Q: What surface does the binder cover on this target, the large ribosomal subunit protein bL9 from Metamycoplasma?

Target: MKIIIIKPFQNYKVNEIVEVTDGYAKNFLIKKGYAHPLNNMTMNSLERVKQKLDLQLQEEIDRANETKNKIENLTLNFGLKTNGFIVHGSITNTAILKELNKHGVQIQKKCILADAINTLGMHEVKIKLHEKVLATLKVKVEEL

Starting binder, 79 residues: SKVYSSTEIKEMKLLVDEIEEENEKIEKQLKKTEKAIDKIEAGKDPDKNFHKAMIAAYIAYYHANRAEEKMNSLMKILQ

Backbone model:
Amino acid sequence: MKIIIIKPFQNYKVNEIVEVTDGYAKNFLIKKGYAHPLNNMTMNSLERVKQKLDLQLQEEIDRANETKNKIENLTLNFGLKTNGFIVHGSITNTAILKELNKHGVQIQKKCILADAINTLGMHEVKIKLHEKVLATLKVKVEEL
Amino acid sequence: SKVYSSTEIKEMKLLVDEIEEENEKIEKQLKKTEKAIDKIEAGKDPDKNFHKAMIAAYIAYYHANRAEEKMNSLMKILQ
Repeated sequence: MKIIIIKPFQNYKVNEIVEVTDGYAKNFLIKKGYAHPLNNMTMNSLERVKQKLDLQLQEEIDRANETKNKIENLTLNFGLKTNGFIVHGSITNTAILKELNKHGVQIQKKCILADAINTLGMHEVKIKLHEKVLATLKVKVEEL
Repeated sequence: SKVYSSTEIKEMKLLVDEIEEENEKIEKQLKKTEKAIDKIEAGKDPDKNFHKAMIAAYIAYYHANRAEEKMNSLMKILQ
């Protein structure tokens, strides 16, 4: 019979679902308060919930990959003022986010793993869109 | 002592935020679990409320596993 562990015992962890012999479950684990029996309706519901959560996770990954493709097809252009060899100001993650929004890319600022850009030229900005999805954004900074 | 890059520091901060988001989902489900247990204590539909408690606890467990994975990633960076 299938049971859920409600109190730690030997190698069993709380909330672990195990299948054991009916005698061991009824006469020891359940009787002593280490476990509770699971009915087929609850087991079927838990399986459906697991499948739904797994599908939601895959949908998150798929959306993140779509956003990654959009980001990696872009080059964002910015300008900074200079005084001789000194670059004045910087390109902030807020500025990058605003420019991405203009191109239809909606992300959280904290996903941008870069410091403010204070040099001219081409830069690669890492954006973590999901635990398994990392995008590289091209940023070009030109002299104004 | 280890010196971390700016990228590593930002990744660690992102992981902490993501762990907090998983913890919020866990807390939400534990509140649902507690509500169902309160109804069992009050003698209201005990089999139905046991089912609700089990589903909410399972969802909390799912998010706890996701939080653990992120904590392991954080520990790898900190090493």

A: Two neighbouring patches. The binder's second helix lies along a target helix bearing T42, L46, V49 and L53, while its first helix meets target L113, K110, D115 and K128. All structures and outcomes here are computed, with each change judged by how a model rates the predicted interface, and none is measured.

Q: In the first trial, what do the binder replacements Y to K at position 62 and E to N at position 69 do to affinity?

A: They lower predicted affinity. Binder Y62 rests on target L53 and hydrogen-bonds to its backbone, while binder E69 sits near the like charge of target E131. The variant cannot be placed reliably, so its contacts offer no explanation.

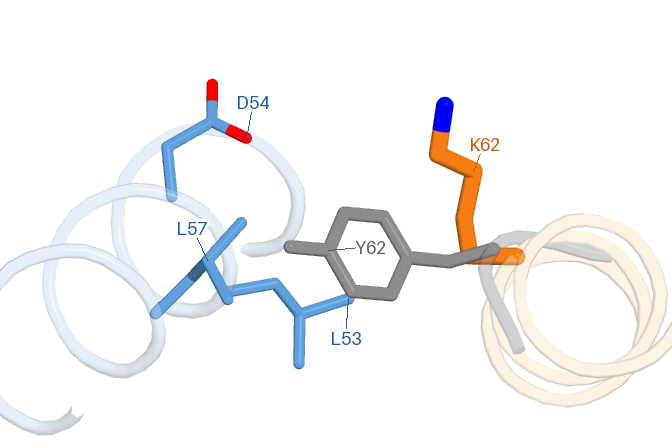
Y to K at position 62 near target L53, D54 and L57, with the old side chain gray, the new one orange and target residues blue. The close-ups each come from a single predicted structure, whose polar contacts are dashed; a bond that most other predictions lack is treated as absent in the text.

Q: A colleague thinks H to E at position 51 with Y to F at position 62 binds more poorly than the running best. Is that so?

A: No, predicted binding is far stronger, and this becomes the running best. Binder position 51 trades a hydrogen bond with target T42 for one with S45. Binder F62 loses the backbone bond but stays against target L53, a natural partner for a nonpolar ring. Either replacement could be responsible.

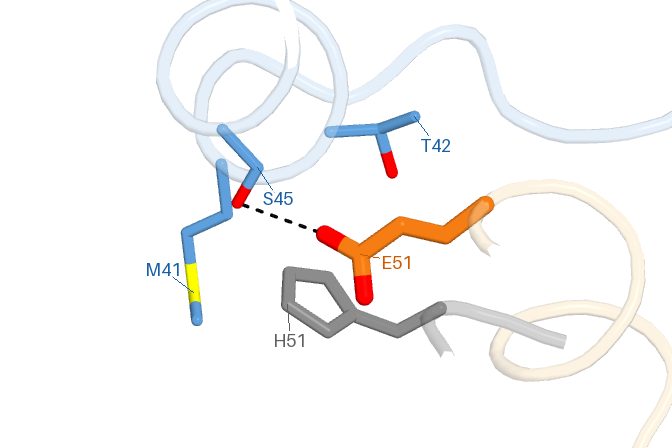
H to E at position 51, with target M41, T42 and S45.

Q: Classify E to Y at position 11, P to A at position 46 and M to A at position 54 together: affinity-enhancing, affinity-reducing or neutral?

A: Neutral in the prediction, so the running best stays. Binder Y11 lies against target L113 and K128, and binder E18 takes over the salt bridge to K128. Binder position 46 leaves target H36, and position 54 shifts from target T42 to L46. Gains and losses may cancel.

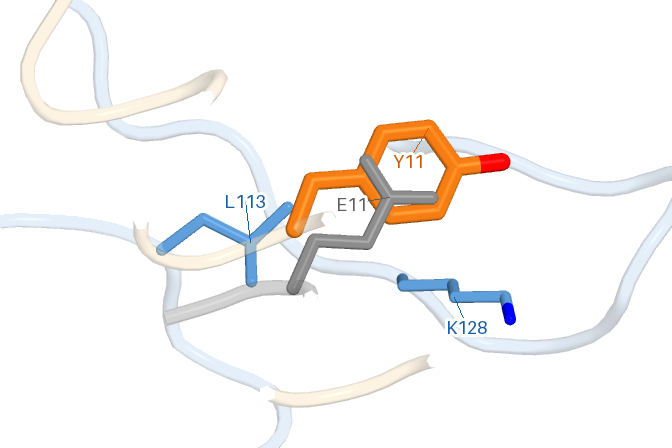
E to Y at position 11, with target L113 and K128.

Q: True or false: P to R at position 46 with Y to H at position 58 weakens binding.

A: True, it is predicted to weaken. Binder position 46 still meets target H36, but the smaller ring of binder H58 keeps target L46 and K50 while losing L53. That reduced nonpolar cover may be the cost.

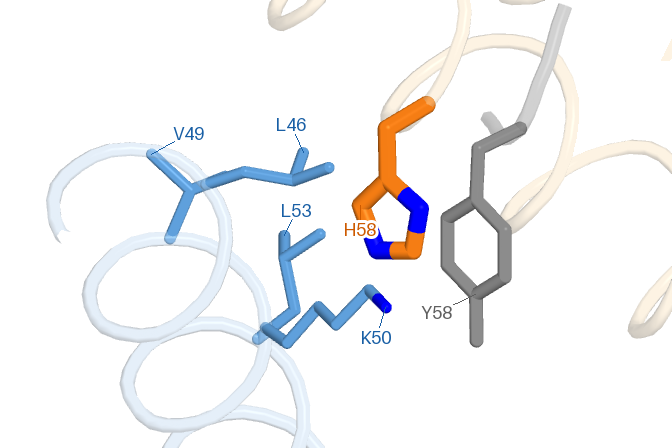
Y to H at position 58, with target L46, V49, K50 and L53.

Q: Does F to I at position 62 weaken binding?

A: Yes, greatly, in the model. Binder I62 still reaches target L53 and adds K50, but binder F50 and E51 no longer press on target T42. A branched side chain probably seats the helix differently from a flat ring, so being hydrophobic seems insufficient.

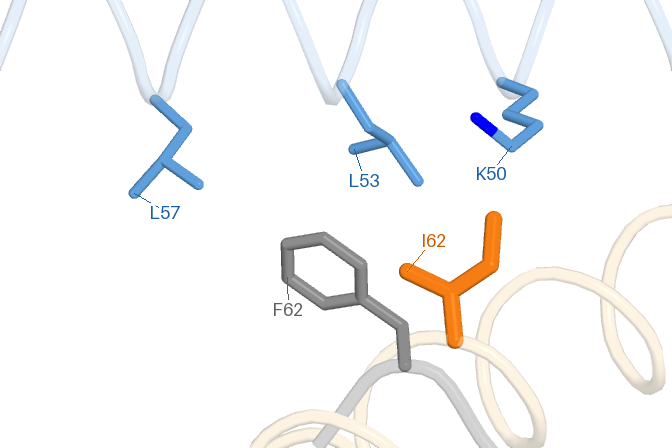
F to I at position 62, with target K50, L53 and L57.

Q: Before I order L to F at position 14 with F to H at position 50, do they hurt binding?

A: Yes, predicted binding suffers. Binder F14 meets target K110 and K128 as the leucine does, but binder H50 only grazes target T42, where the phenylalanine rests. Binder K70 also loses its salt bridge to target E131. Neither replacement can be singled out.

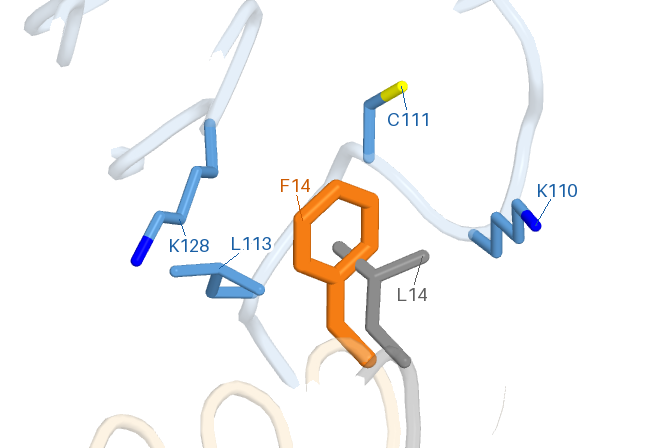
L to F at position 14, with target K110, C111, L113 and K128.

Q: What do E to Q at position 27, T to V at position 33 and E to K at position 51 do to affinity?

A: They lower computed affinity. Binder positions 27 and 33, on the first helix, have no lasting target contact either way, and binder K51 keeps the glutamate's contacts with target T42 and S45. The contacts leave this drop unexplained.

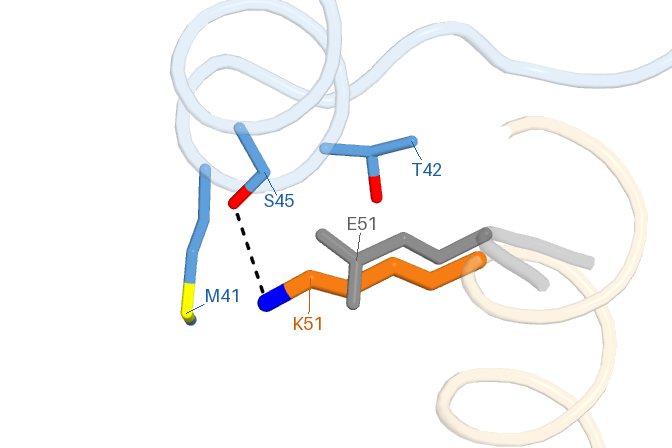
E to K at position 51, with target M41, T42 and S45.

Q: My colleague expects F to G at position 50 to bind more poorly than the running best. Does it?

A: No, it is predicted to bind more strongly and becomes the running best. Binder position 50 gives up target T42 and merely brushes H36, while binder I37 gains target I6, K7 and G33. Removing the ring plausibly lets the binder settle onto this extra patch.

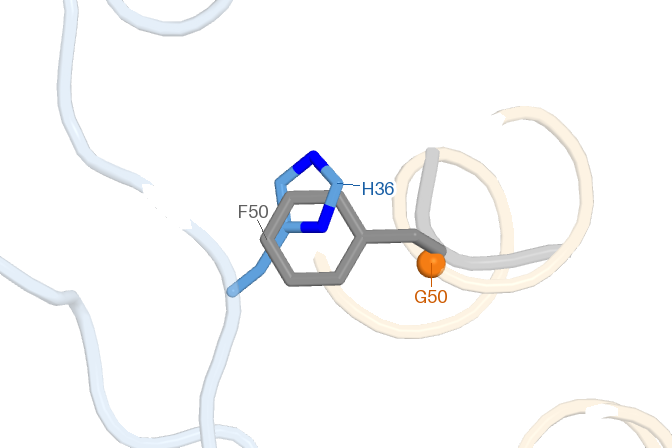
F to G at position 50 near target H36, with the old binder laid onto the new pose.

Q: How would you classify Y to F at position 58 with E to A at position 69?

A: Strongly affinity-reducing, by prediction. Binder F58 keeps target L46, K50 and L53 and adds V49, but loses N15. Binder A69 loses the glutamate's contact with target E131. This trial alone cannot separate the two.

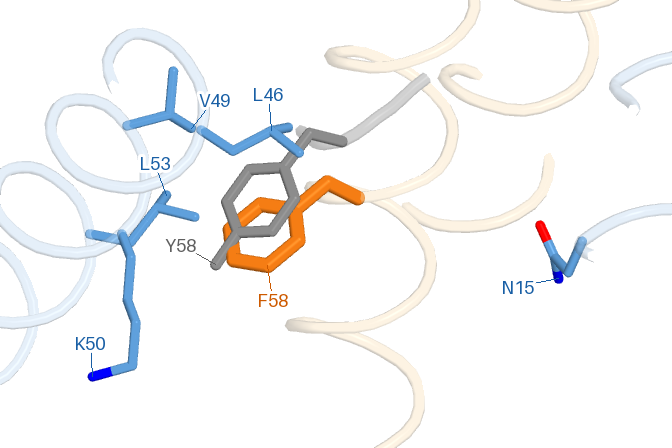
Y to F at position 58, with target N15, L46, V49, K50 and L53.

Q: True or false: E to S at position 51 with Y to E at position 58 makes a weaker binder.

A: True, far weaker in the model. Binder position 51 moves its hydrogen bond from target S45 to T42, and binder E58 loses target N15 and L53. A carboxylate is probably a poor substitute for a ring among leucines.

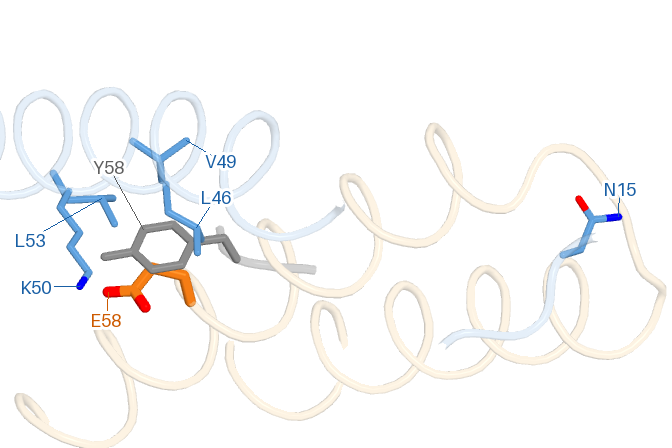
Y to E at position 58, with target N15, L46, V49, K50 and L53.

Q: Does A to V at position 57 weaken binding?

A: Yes, predicted binding falls sharply. Binder A57 fits against target I6, whereas valine makes no lasting contact, and binder I37 loses target I6, K7 and G33. The extra bulk likely holds the binder off this patch.

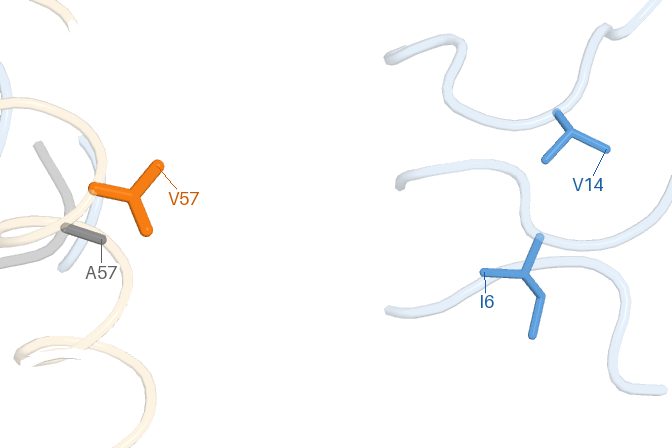
A to V at position 57, with target I6 and V14.

Q: Would ordering D to Q at position 17 cost me binding?

A: Yes, binding is expected to suffer. Binder D17 forms a salt bridge with target K110, which uncharged glutamine hardly reaches, so the charge probably helps. Binder I37 again loses its patch.

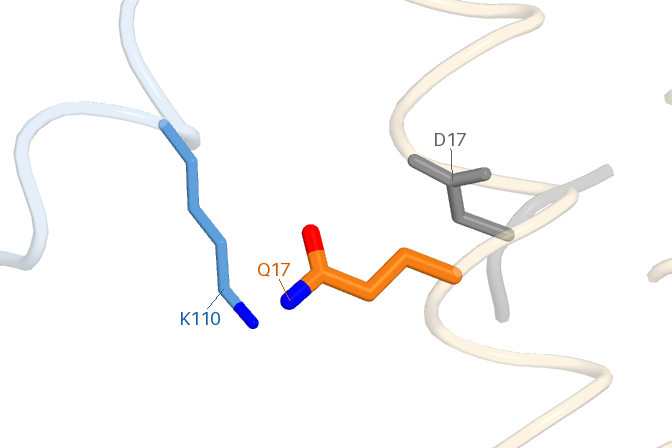
D to Q at position 17, with target K110.

Q: Tell me what K to V at position 10, D to W at position 17 and G to L at position 50 do to affinity.

A: They lower predicted affinity greatly, and the binder shifts. Binder V10 keeps target L113 but loses A114 and D115, binder W17 lies against target K110 without the salt bridge, and binder L50 reaches target I4 and L38. Binder E11 and E21 lose their salt bridges too. Restored bulk at position 50 may contribute, but all three change together.

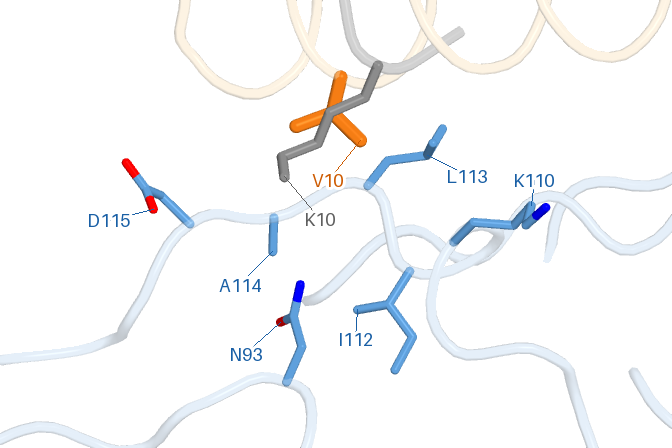
K to V at position 10, with target K110, L113, A114 and D115.

Q: Is my colleague right that Y to F at position 58, alone, binds more poorly than the running best?

A: Yes, much more poorly in the prediction. Binder F58 loses target N15 and L53 while gaining V49, and binder E69 leaves target E131. Only the hydroxyl is removed, so it appears to help position the ring, although no hydrogen bond from it is evident.

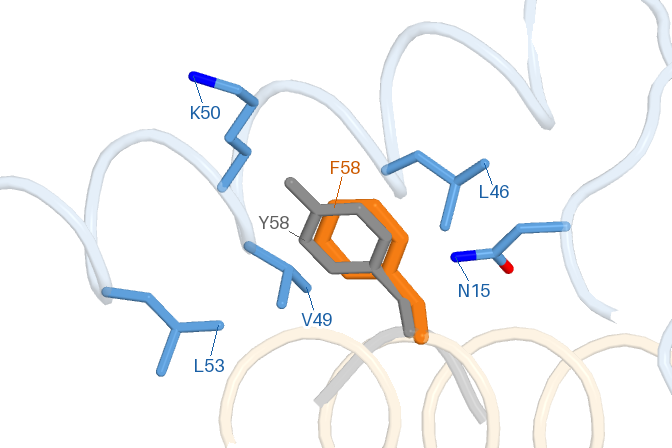
Y to F at position 58, with target N15, L46, V49, K50 and L53.

Q: Classify the combination of D to I at position 47, A to K at position 53 and A to L at position 57.

A: Affinity-reducing, as modelled. Binder positions 47 and 53 only skim target H36 and I6, respectively, before and after. Binder L57 loses target I6, and binder I37 loses its patch. The resemblance to the valine trial suggests crowding at position 57.

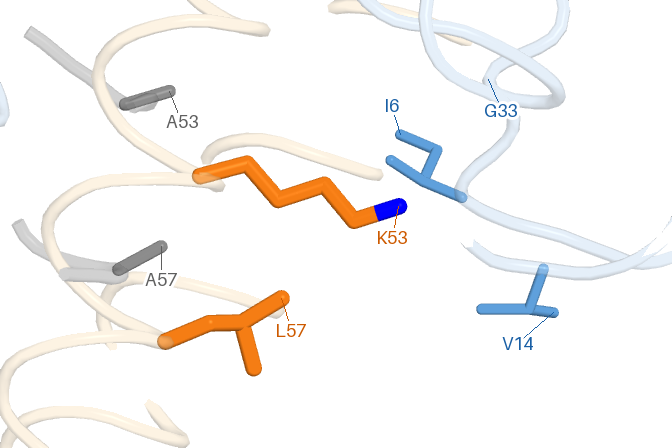
A to L at position 57 and A to K at position 53, with target I6, V14 and G33.

Q: True or false: Y to Q at position 58, R to D at position 66 and S to K at position 73 weaken binding.

A: True, predicted binding is far weaker. They remove the binder's ring on target L46 and L53, its salt bridge to target E60 and its serine hydrogen bond to target E131. Binder D66 might repel target E60, but the variant has no reliable placement to confirm this.

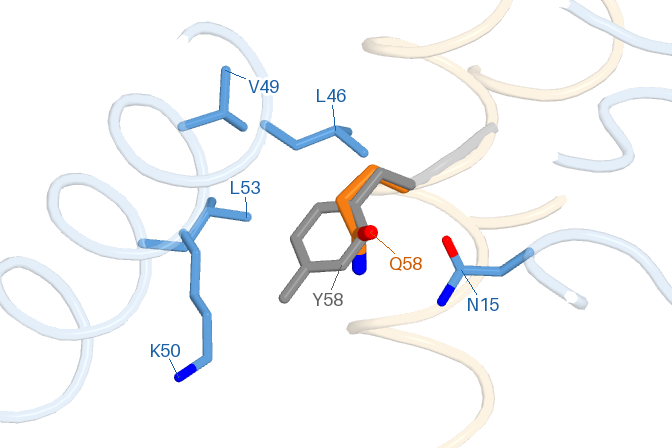
Y to Q at position 58 near target N15, L46, K50 and L53, with the variant laid onto the earlier design's pose.

Q: Does R to I at position 66 weaken binding?

A: Yes, heavily, by the computation. Binder R66 pairs with target E60, while isoleucine finds no lasting partner. With no other contact changing, that salt bridge is the likely explanation.

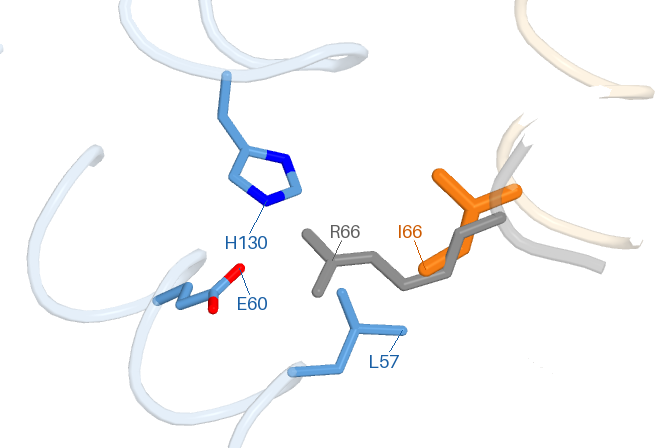
R to I at position 66, with target L57, E60 and H130.

Q: Before K to W at position 10, P to I at position 46 and D to E at position 47 go on the order sheet, do they hurt binding?

A: No, they are predicted to help, giving a new running best. Binder W10 covers target L113 and A114, as the lysine does, and hydrogen-bonds to D115; an indole offers both a broad face and a donor. Binder I46 just brushes target I30, and binder E47 skims target H36 and M41. Binder E41 gains a salt bridge to target K7, though binder Y58 leaves target N15. No one replacement can take the credit.

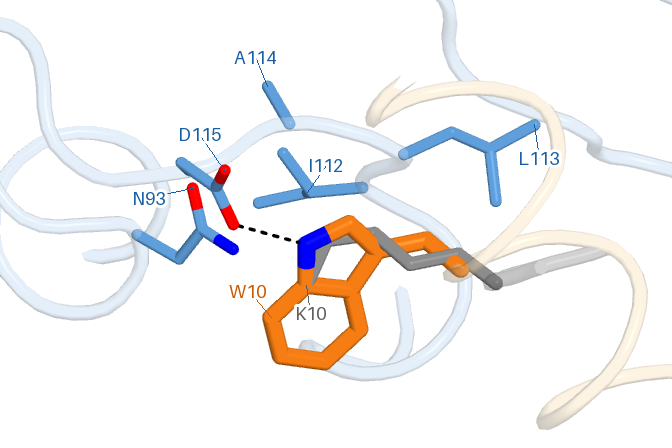
K to W at position 10, with target L113, A114 and D115.

Q: What does E to D at position 11 do to affinity?

A: It leaves predicted affinity about the same, so the running best stays. Binder D11 lies less against target K128 but keeps the salt bridge and the contact with target L113. The shorter acid seems sufficient.

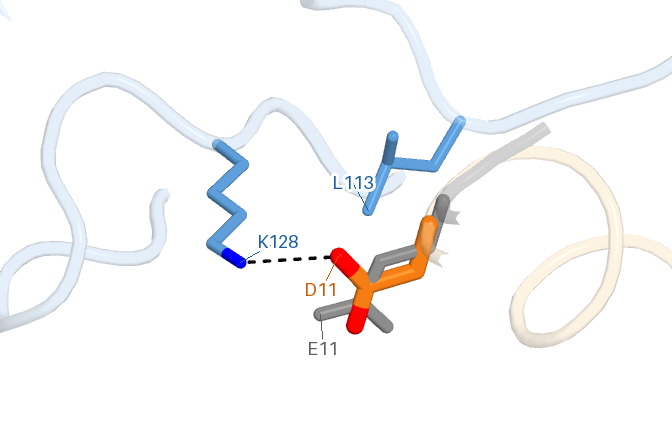
E to D at position 11, with target L113 and K128.

Q: Which design is best overall?

A: The one carrying W10, I46, E47, G50, E51 and F62, predicted to bind far better than the start.

Final binder: SKVYSSTEIWEMKLLVDEIEEENEKIEKQLKKTEKAIDKIEAGKDIEKNGEKAMIAAYIAYFHANRAEEKMNSLMKILQ

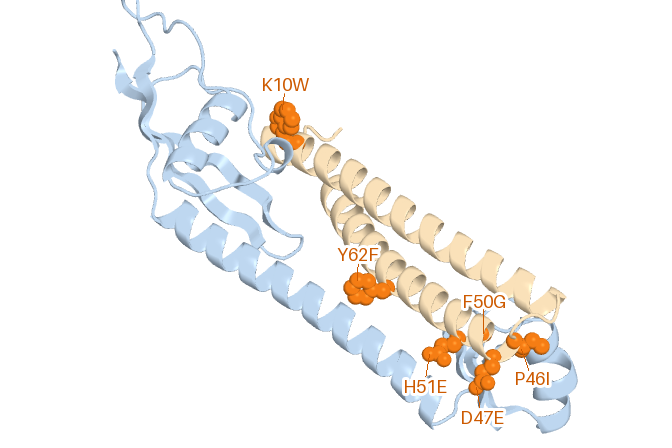
The final complex, with the target pale blue, the binder pale orange and side chains that differ from the start as orange spheres.

Q: What does this target want from a binder?

A: On the binder's second helix, the predictions favor tyrosine at 58 against target L46, K50 and L53, an aromatic ring at 62 on target L53, and arginine at 66 facing target E60. They favor glycine at 50 and alanine at 57, apparently letting binder I37 reach target I6 and K7. On the first helix, they favor acids facing target K110 and K128, with either length tolerated at 11. Binder W10 by target L113 and D115, and binder E51 by target S45, are favored only as parts of combined replacements.

The predictions argue against added bulk at binder positions 50 and 57, losing the hydroxyl at 58, a branched side chain in place of the ring at 62, and removing the charge at 17 or 66.